Biochemist: The target is a trafficking protein particle complex subunit from Blastocystis.

Target sequence: MGINESAFSFLFSEFISYEKRRVSSSAELEQKMDQAGFEVGFKILESLYPRVKPGRRPTKLMDVLQFISSPCWNHLFGRTIDSLEKGTDNDNEYILTDYQPLCSKFISVPKELGEFSCCSFVGGIIRGIMSGAGFPCSVTAYDMKDEEKEGYALYLIRLESS

Starting minibinder: SRRRRRRRRLRDALRRLFRREARRAGRDDDDDEDDIEALTEAFLAMWDAMVDGDDDAVDDLLIDIIVNN

The predicted pose of the binder on its target:
């Protein structure tokens, strides 16, 4: 049974506070969040995937993307991600959208750090799972703001080509 | 010591948080208490590592908590 929303928010807030004391810029903090997420993602694939799909290995890209979208997201956040879409202009791009990102709702960003995306950690998790499954990629996390006052997260997955 | 006092307050706060979340989920109290204590100790171990400035331990414990819970 996965960590519920409040426990995850508490854990993540403590981790951010710790790393914030050890960095000198928001870019450095985002890099550390992305790398920590990468290590988590790699381990999630190793540990959780066999429990979700016993006797099977991730061999197809869509299987990995669906694992992220549903079982992984449910383990982390208690729900399925809101959407998974293929990029319209590029064959090597996929987009995950989360309209209720936990990172944005419960974590304040000090003004002295400037603009900081708390979703870099989740982007790292996605990148770690993809890399561990044999699909190296970059993942860019966008903290989107809606004119309706609701922020959401968008994760652009760009597979490495050739 | 100040550290021991802060740790005890954190432990009590973590237990309250995890008990509240378990009750919202409607889970069996007996099974929940073992899980609550294990999760509380994992968070405290991570907090100890943070106070000590042990980056490798912080990373390892973060991974363990997220992956196995």
């Amino acid at each position: 049974m996965g960590i519920n929303e409040s426990a995850f928010s508490f854990l993540f807030s403590e981790f951010i506070s710790y790393e914030k004391r050890r960095v000198s810029s928001s870019a450095e903090l985002e890099q550390k969040m992305d790398q920590a997420g990468f290590e988590v993602g790699f381990k999630i694939l190793e540990s959780l995937y066999p429990r979700v799909k016993p006797g099977r290995r991730p061999t197809k890209l869509m299987d990995v993307l669906q694992f992220i979208s549903s079982p992984c997201w449910n383990h982390l956040f208690g729900r399925t991600i809101d959407s998974l879409e293929k990029g319209t202009d590029n064959d090597n791009e996929y987009i995950l959208t989360d309209y209720q990102p936990l990172c944005s709702k419960f974590i304040s960003v000090p003004k002295e750090l400037g603009e900081f995306s708390c979703c870099s950690f989740v982007g790292g998790i996605i990148r770690g799972i993809m890399s561990g499954a044999g699909f190296p990629c970059s993942v860019t996390a966008y903290d989107m703001k809606d004119e309706e006052k609701e922020g959401y997260a968008l994760y652009l997955i760009r597979l490495e080509s050739s | 010591s100040r550290r021991r006092r802060r740790r005890r307050r954190l432990r009590d706060a973590l237990r309250r948080l995890f008990r509240r979340e378990a009750r919202r989920a409607g889970r069996d109290d007996d099974d929940d208490e073992d899980d609550i204590e294990a999760l509380t100790e994992a968070f405290l171990a991570m907090w100890d590592a943070m106070v000590d400035g042990d980056d490798d331990a912080v990373d390892d414990l973060l991974i363990d908590i997220i992956v196995n819970n």

Structural biologist: All structures and binding outcomes here are computed predictions of the interface, with no experimental support.

Biochemist: What does p.Met50Ile do in the binder's second helix?

Structural biologist: It scores below the start, which remains the current lead. Met50 rests against target Glu14 and Tyr18. The variant cannot be placed reliably, so its contacts offer no explanation.

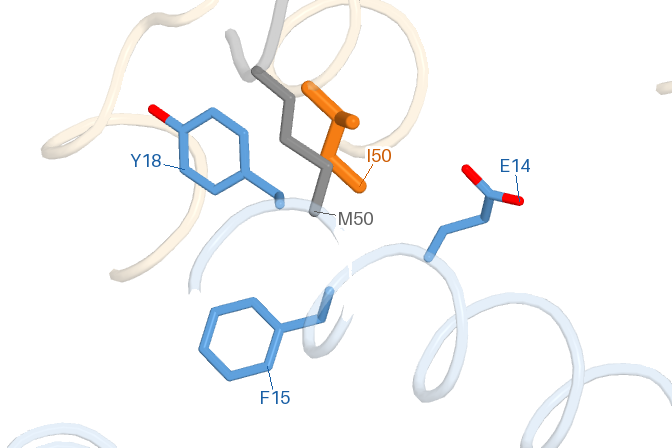
Binder p.Met50Ile, with the old side chain gray, the new one orange, and target Glu14, Phe15 and Tyr18 blue. Each close-up shows one of several predicted models, with close polar atoms joined by dashes; the discussion ignores those that don't recur across predictions.

Biochemist: And p.Glu21Ser in helix 1, with p.Ile63Met and p.Ile65Met in helix 3?

Structural biologist: That is a far poorer predicted binder, with an uncertain position. In the current lead, Glu21 hydrogen-bonds to target Ser6, Ile63 meets target Glu39, Val40 and Lys43, and Ile65 touches target Leu11. Any of the substitutions could be responsible.

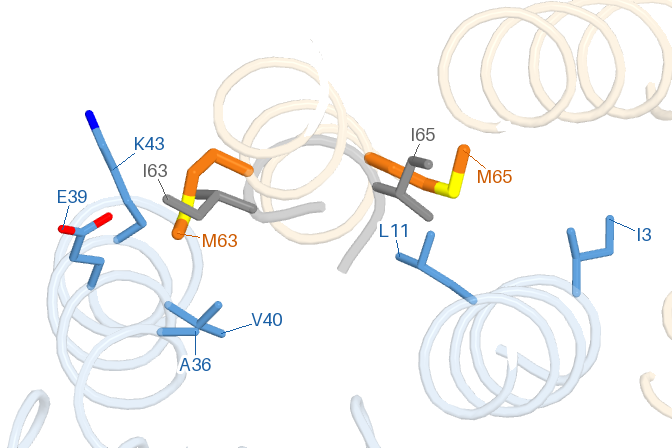
Binder p.Ile63Met and p.Ile65Met with target Leu11, Glu39, Val40 and Lys43.

Biochemist: What about p.Asp59Gln in helix 3?

Structural biologist: It scores above the start and becomes the current lead. Asp59 sits near two other negative charges, target Glu19 and Glu39. Neutral glutamine probably relieves that repulsion, and it hydrogen-bonds to the target's Glu39 and Ala36 backbone.

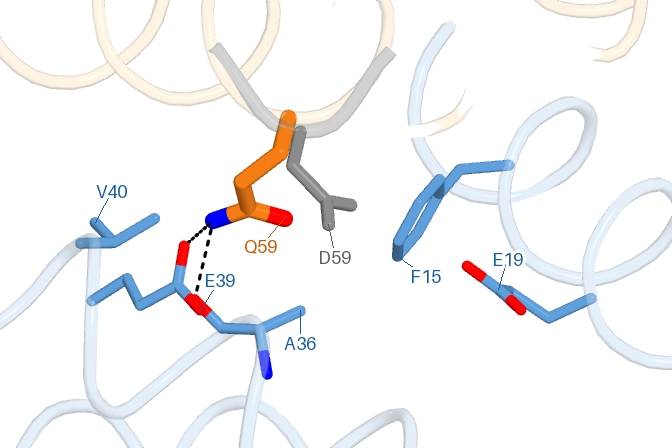
Binder p.Asp59Gln with target Glu19, Ala36 and Glu39.

Biochemist: Suppose that design takes p.Leu10Asn, p.Asp54Pro and p.Gln59Gly.

Structural biologist: It scores far below the current lead and has no dependable placement. It gives up Leu10, which lies against target Phe10, and the hydrogen-bonding Gln59 side chain. Loop residue Asp54 only grazes target Tyr18. Glycine may also loosen helix 3, but the effects are inseparable.

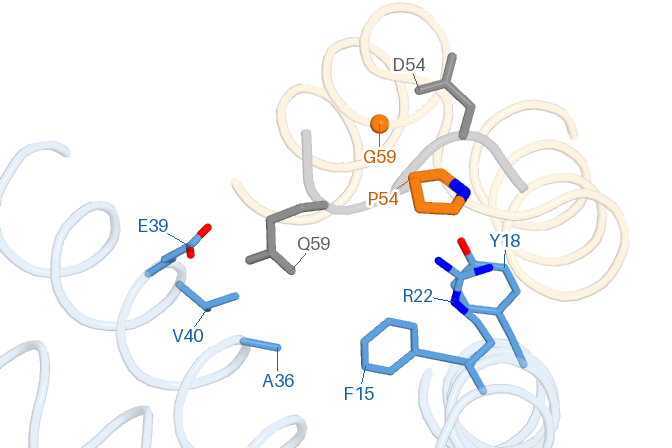
Binder p.Gln59Gly and p.Asp54Pro, overlaid on the earlier pose, with target Tyr18, Ala36 and Glu39.

Biochemist: How do p.Leu14Phe, p.Glu21Gln, p.Met50Gln and p.Asp55Ile fare together?

Structural biologist: They make a much poorer predicted binder, with no trustworthy arrangement. All three helices are affected: Leu14 contacts target Phe10, Glu21 target Asn4, and Met50 target Glu14 and Tyr18. Isoleucine cannot reproduce Asp55's hydrogen bond to target Tyr18 or salt bridge with target Arg22, which may contribute.

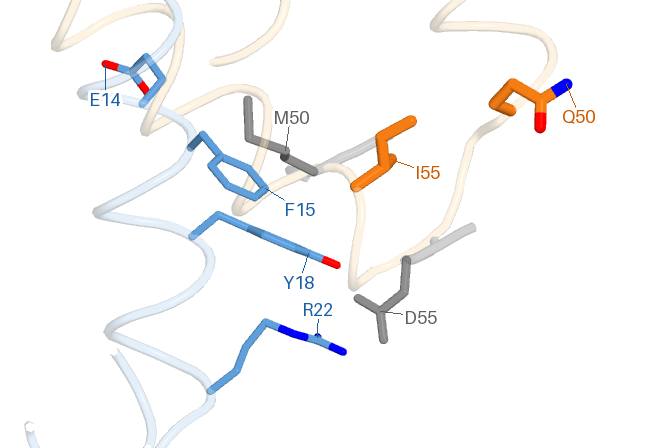
Binder p.Met50Gln and p.Asp55Ile, overlaid on the earlier pose, with target Glu14, Tyr18 and Arg22.

Biochemist: And p.Asp29Ser, p.Phe43Leu, p.Leu62Phe and p.Ile63Val?

Structural biologist: This design scores above the current lead, and all four carry forward. In helix 3, Phe62 keeps leucine's contacts with target Leu11, Phe15 and Phe121, exchanging target Val40 for Phe12 and Ala36. Val63 keeps isoleucine's partners and also reaches target Ala36. In helix 2, Leu43 retains target Leu11 and trades target Ile3 and Ala7 for Phe10, while position 29 still makes no lasting contact. The new ring plausibly fills its hydrophobic site better, though its contribution is not isolated.

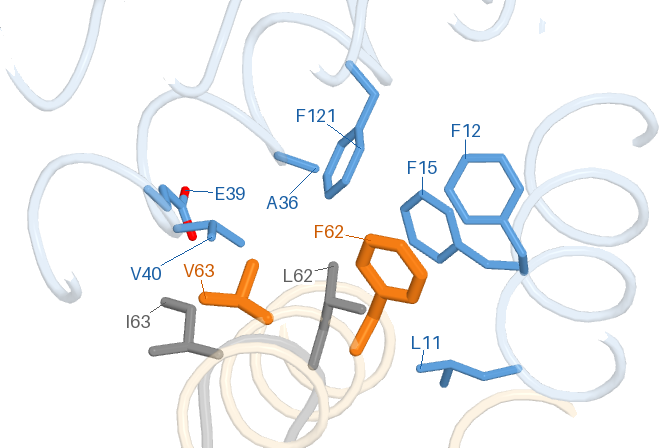
Binder p.Leu62Phe and p.Ile63Val with target Leu11, Phe12, Phe15, Val40 and Phe121.

Biochemist: What happens with p.Met46Phe in helix 2?

Structural biologist: It gives a better predicted binder, now the current lead. Methionine touches only target Leu11, whereas phenylalanine spans target Leu11, Glu14 and Phe15. The broader ring seems to cover more of the nonpolar patch that binder Phe62 also uses.

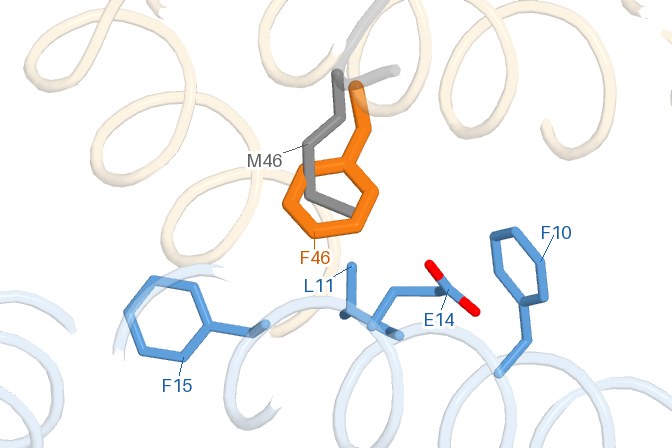
Binder p.Met46Phe with target Leu11, Glu14 and Phe15.

Biochemist: And p.Asp12Arg in helix 1?

Structural biologist: It scores about level with the current lead and is not kept. Neither residue consistently touches the target, which probably explains why reversing the charge matters little.

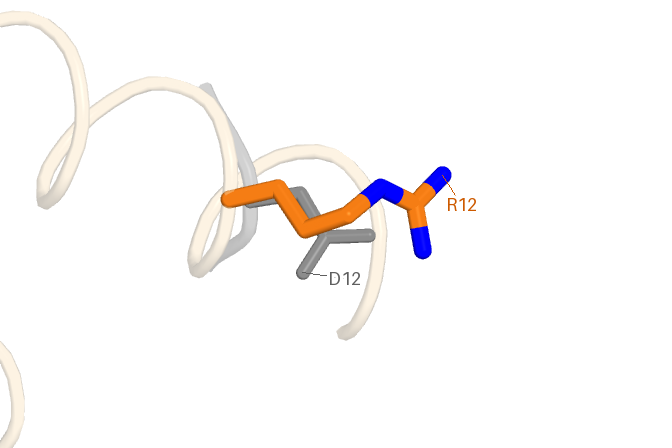
Binder p.Asp12Arg, with no target residue close enough to draw.

Biochemist: What about p.Phe18Leu, p.Val58Ala and p.Val67Ile?

Structural biologist: Together they score far below the current lead. Packing thins at every site. Position 18 loses most of its contact with target Ile3, Ser6 and Ala7. In helix 3, Ala58 loses target Phe15 and only brushes target Tyr18, while Ile67 keeps target Lys43 but loses target Val40 and Ile44.

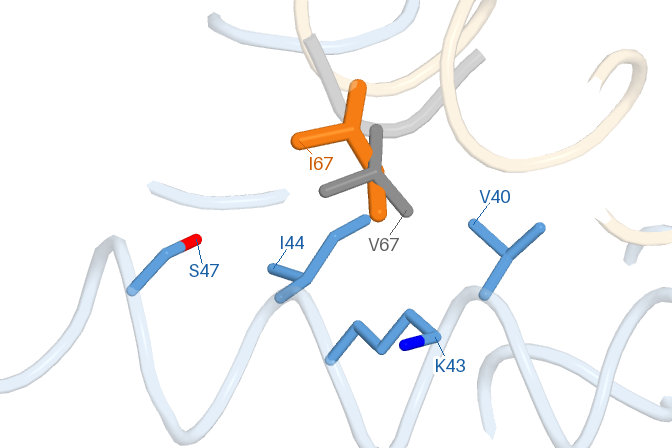
Binder p.Val67Ile with target Val40, Lys43 and Ile44.

Biochemist: How about p.Leu17Phe, p.Met50Ile and p.Phe62Tyr?

Structural biologist: That design is a far poorer predicted binder. Position 17 still meets target Ser6, and position 50 target Glu14 and Tyr18, but Tyr62 loses target Phe12. Its hydroxyl may suit that nonpolar site badly. However, p.Met50Ile alone scores below the start, so tyrosine cannot take all the blame.

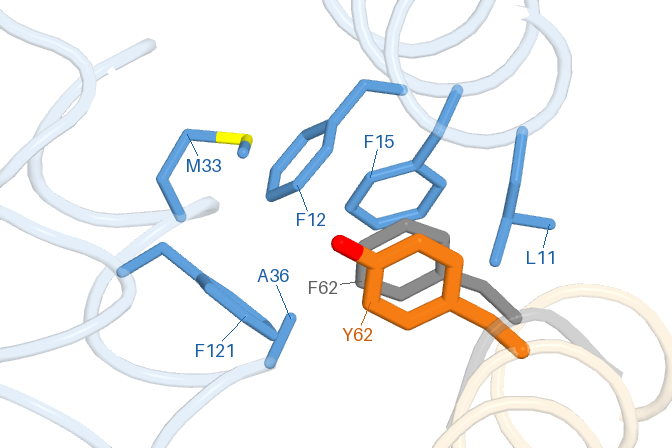
Binder p.Phe62Tyr with target Leu11, Phe12, Phe15 and Phe121.

Biochemist: What does p.Phe18Leu do alone?

Structural biologist: It scores about the same, and the current lead stays. Leucine merely skims target Asn4 and Ala7, so the ring's packing appears dispensable. That points to p.Val58Ala, p.Val67Ile or a combined effect in the earlier triple substitution.

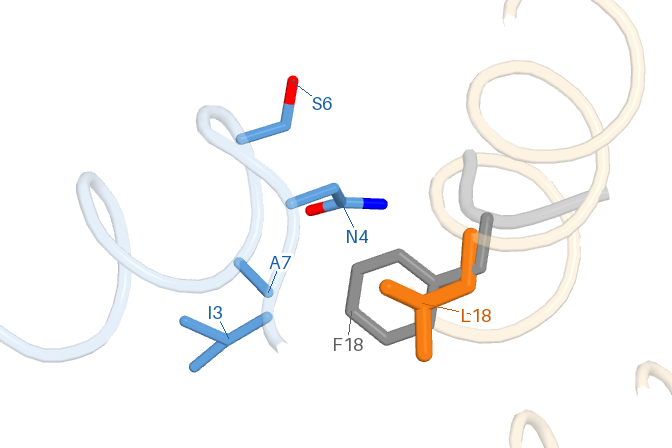
Binder p.Phe18Leu with target Ile3, Asn4, Ser6 and Ala7.

Biochemist: And p.Phe62Glu?

Structural biologist: It scores far below the current lead, with no reliable docked structure. Phe62 nestles among target Leu11, Phe12, Phe15, Ala36 and Phe121. Glutamate would sacrifice that packing and bury a charge among nonpolar groups, a likely reason for the drop.

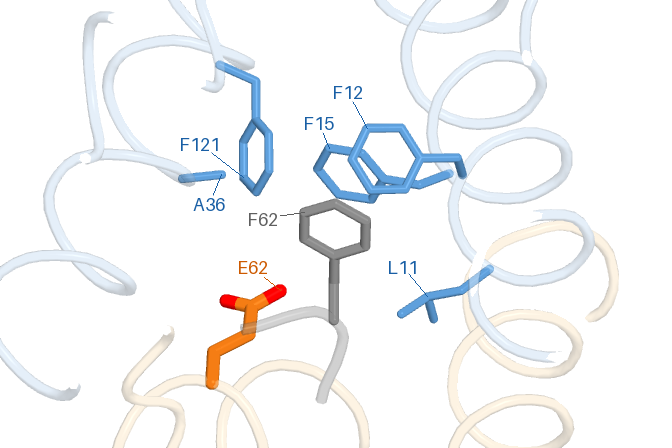
Binder p.Phe62Glu, overlaid on the earlier pose, with target Leu11, Phe12, Phe15 and Phe121.

Biochemist: What about p.Arg27Met, in the loop after helix 1?

Structural biologist: It is a comparable predicted binder and is not adopted. Methionine settles against target Ile3, which arginine hardly reaches, but this peripheral contact apparently adds little.

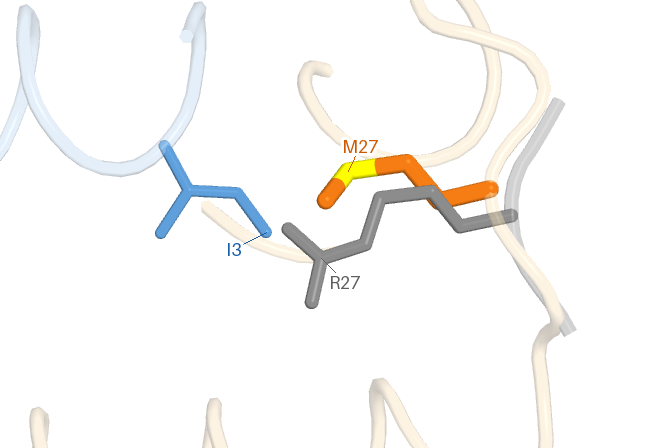
Binder p.Arg27Met with target Ile3.

Biochemist: And p.Leu17Asn in helix 1?

Structural biologist: It scores on a par with the current lead, which stands. Leucine's contact with target Ser6 mostly disappears, suggesting that a hydrophobic side chain is unnecessary beside this polar residue.

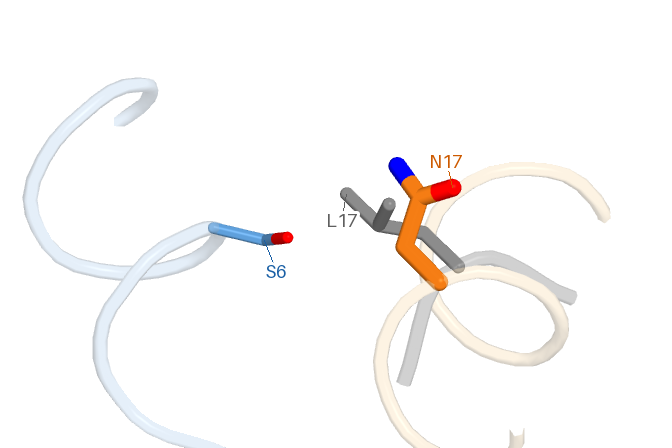
Binder p.Leu17Asn with target Ser6.

Biochemist: How does p.Val63Tyr fare?

Structural biologist: It is a much poorer predicted binder. Tyrosine still meets target Glu39, Val40 and Lys43, but binder Asp64 loses its salt bridge to that lysine. Binder Phe46 also loses target Glu14, and Phe62 loses target Ala36. The bulky ring may shift how the helices sit.

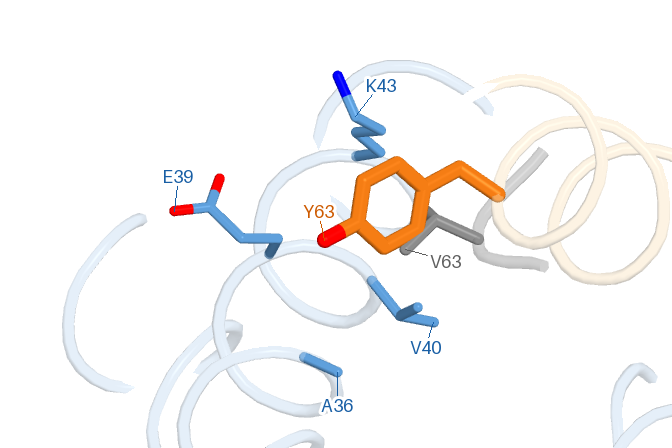
Binder p.Val63Tyr with target Glu39, Val40 and Lys43.

Biochemist: What of p.Leu10Val, p.Leu39Phe and p.Val58Ile?

Structural biologist: The combination scores far below the current lead. Shorter Val10 loses target Phe10, Phe39 adds target Ile3 to its Ala7 contact, and Ile58 stays against target Phe15 and Tyr18. Uncovering target Phe10 could matter, but no substitution is isolated.

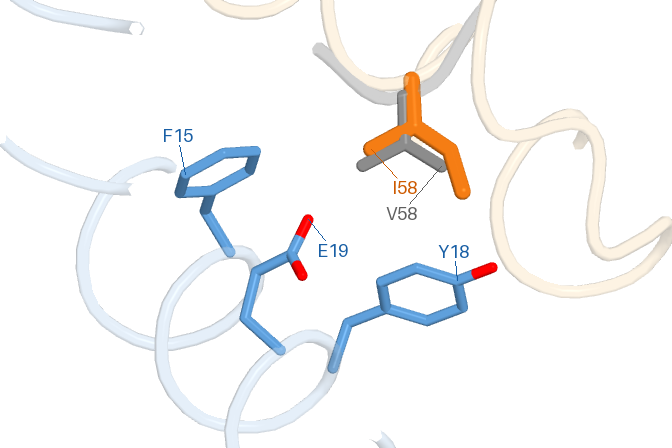
Binder p.Val58Ile with target Phe15, Tyr18 and Glu19.

Biochemist: And p.Arg27Asp, p.Leu43Met, p.Phe46Met and p.Val63Ile?

Structural biologist: They yield a poorer predicted binder. Asp27 has no stable contact, Met43 trades target Leu11 for Ala7, and Ile63 loses target Lys43. Met46 gives up target Glu14 and Phe15, consistent with phenylalanine's earlier advantage, though the others may contribute.

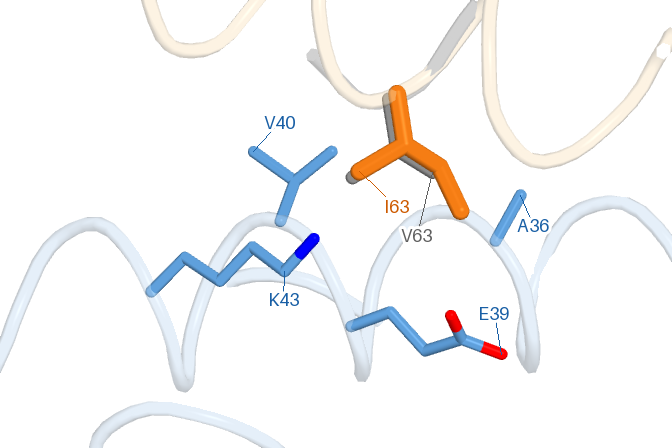
Binder p.Val63Ile with target Glu39, Val40 and Lys43.

Biochemist: What about p.Leu17Glu, p.Trp47Val and p.Met50Ala?

Structural biologist: This design scores above the current lead and replaces it. Glu17 adds a hydrogen bond to target Ser6. In helix 2, Val47 reaches target Phe10, whereas tryptophan has no consistent partner. Ala50 keeps target Tyr18 but loses target Glu14, so a long side chain seems unnecessary there in this setting. The gain belongs to the three together.

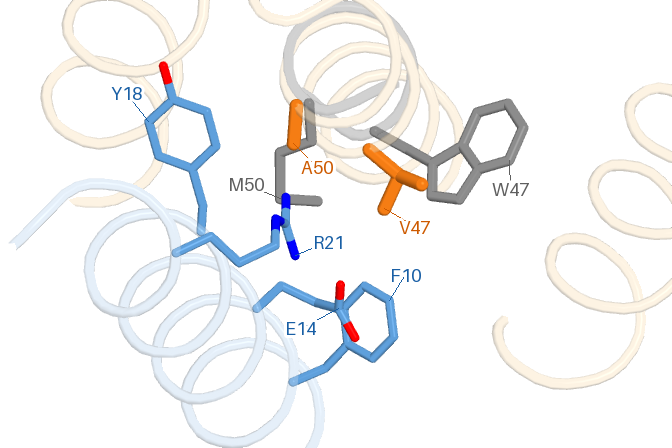
Binder p.Met50Ala and p.Trp47Val with target Phe10, Glu14 and Tyr18.

Biochemist: Which design is best overall?

Structural biologist: That one, a far better predicted binder than the start. It carries p.Leu17Glu, p.Asp29Ser, p.Phe43Leu, p.Met46Phe, p.Trp47Val, p.Met50Ala, p.Asp59Gln, p.Leu62Phe and p.Ile63Val.

Final sequence: SRRRRRRRRLRDALRREFRREARRAGRDSDDDEDDIEALTEALLAFVDAAVDGDDDAVQDLFVDIIVNN

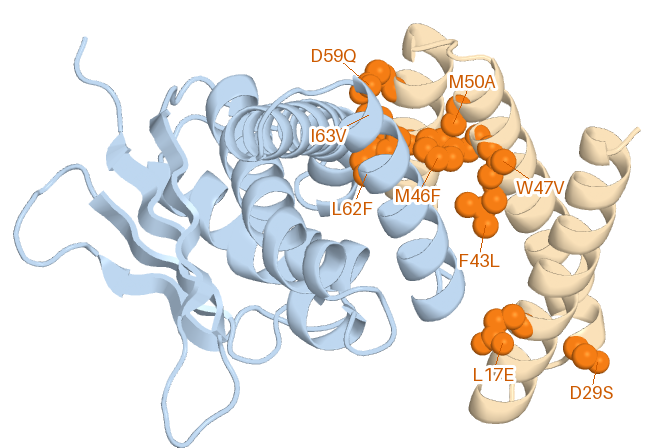
The final complex, with the target pale blue, the binder pale orange and side chains that differ from the start as orange spheres.

Biochemist: So what does this target want from a binder?

Structural biologist: The predictions favor a hydrophobic center, with binder Phe46 and Phe62 against target Leu11 and Phe15, supported by binder Val58, Ile65 and Ile66. Aliphatic side chains at binder positions 10, 14, 43 and 47 cover target Phe10, and compact valines at 63 and 67 meet target Val40.

Around that center, they favor neutral, hydrogen-bonding Gln59 near the target's glutamates. The best design also pairs binder Asp55 and Asp64 with target Arg22 and Lys43, and binder Glu17 and Glu21 with target Ser6. Binder positions 12, 17, 18 and 27 each tolerate the single substitution tried.

The predictions argue against negative charge at binder position 59 or 62, a bulky tyrosine at 63, and isoleucine at 50.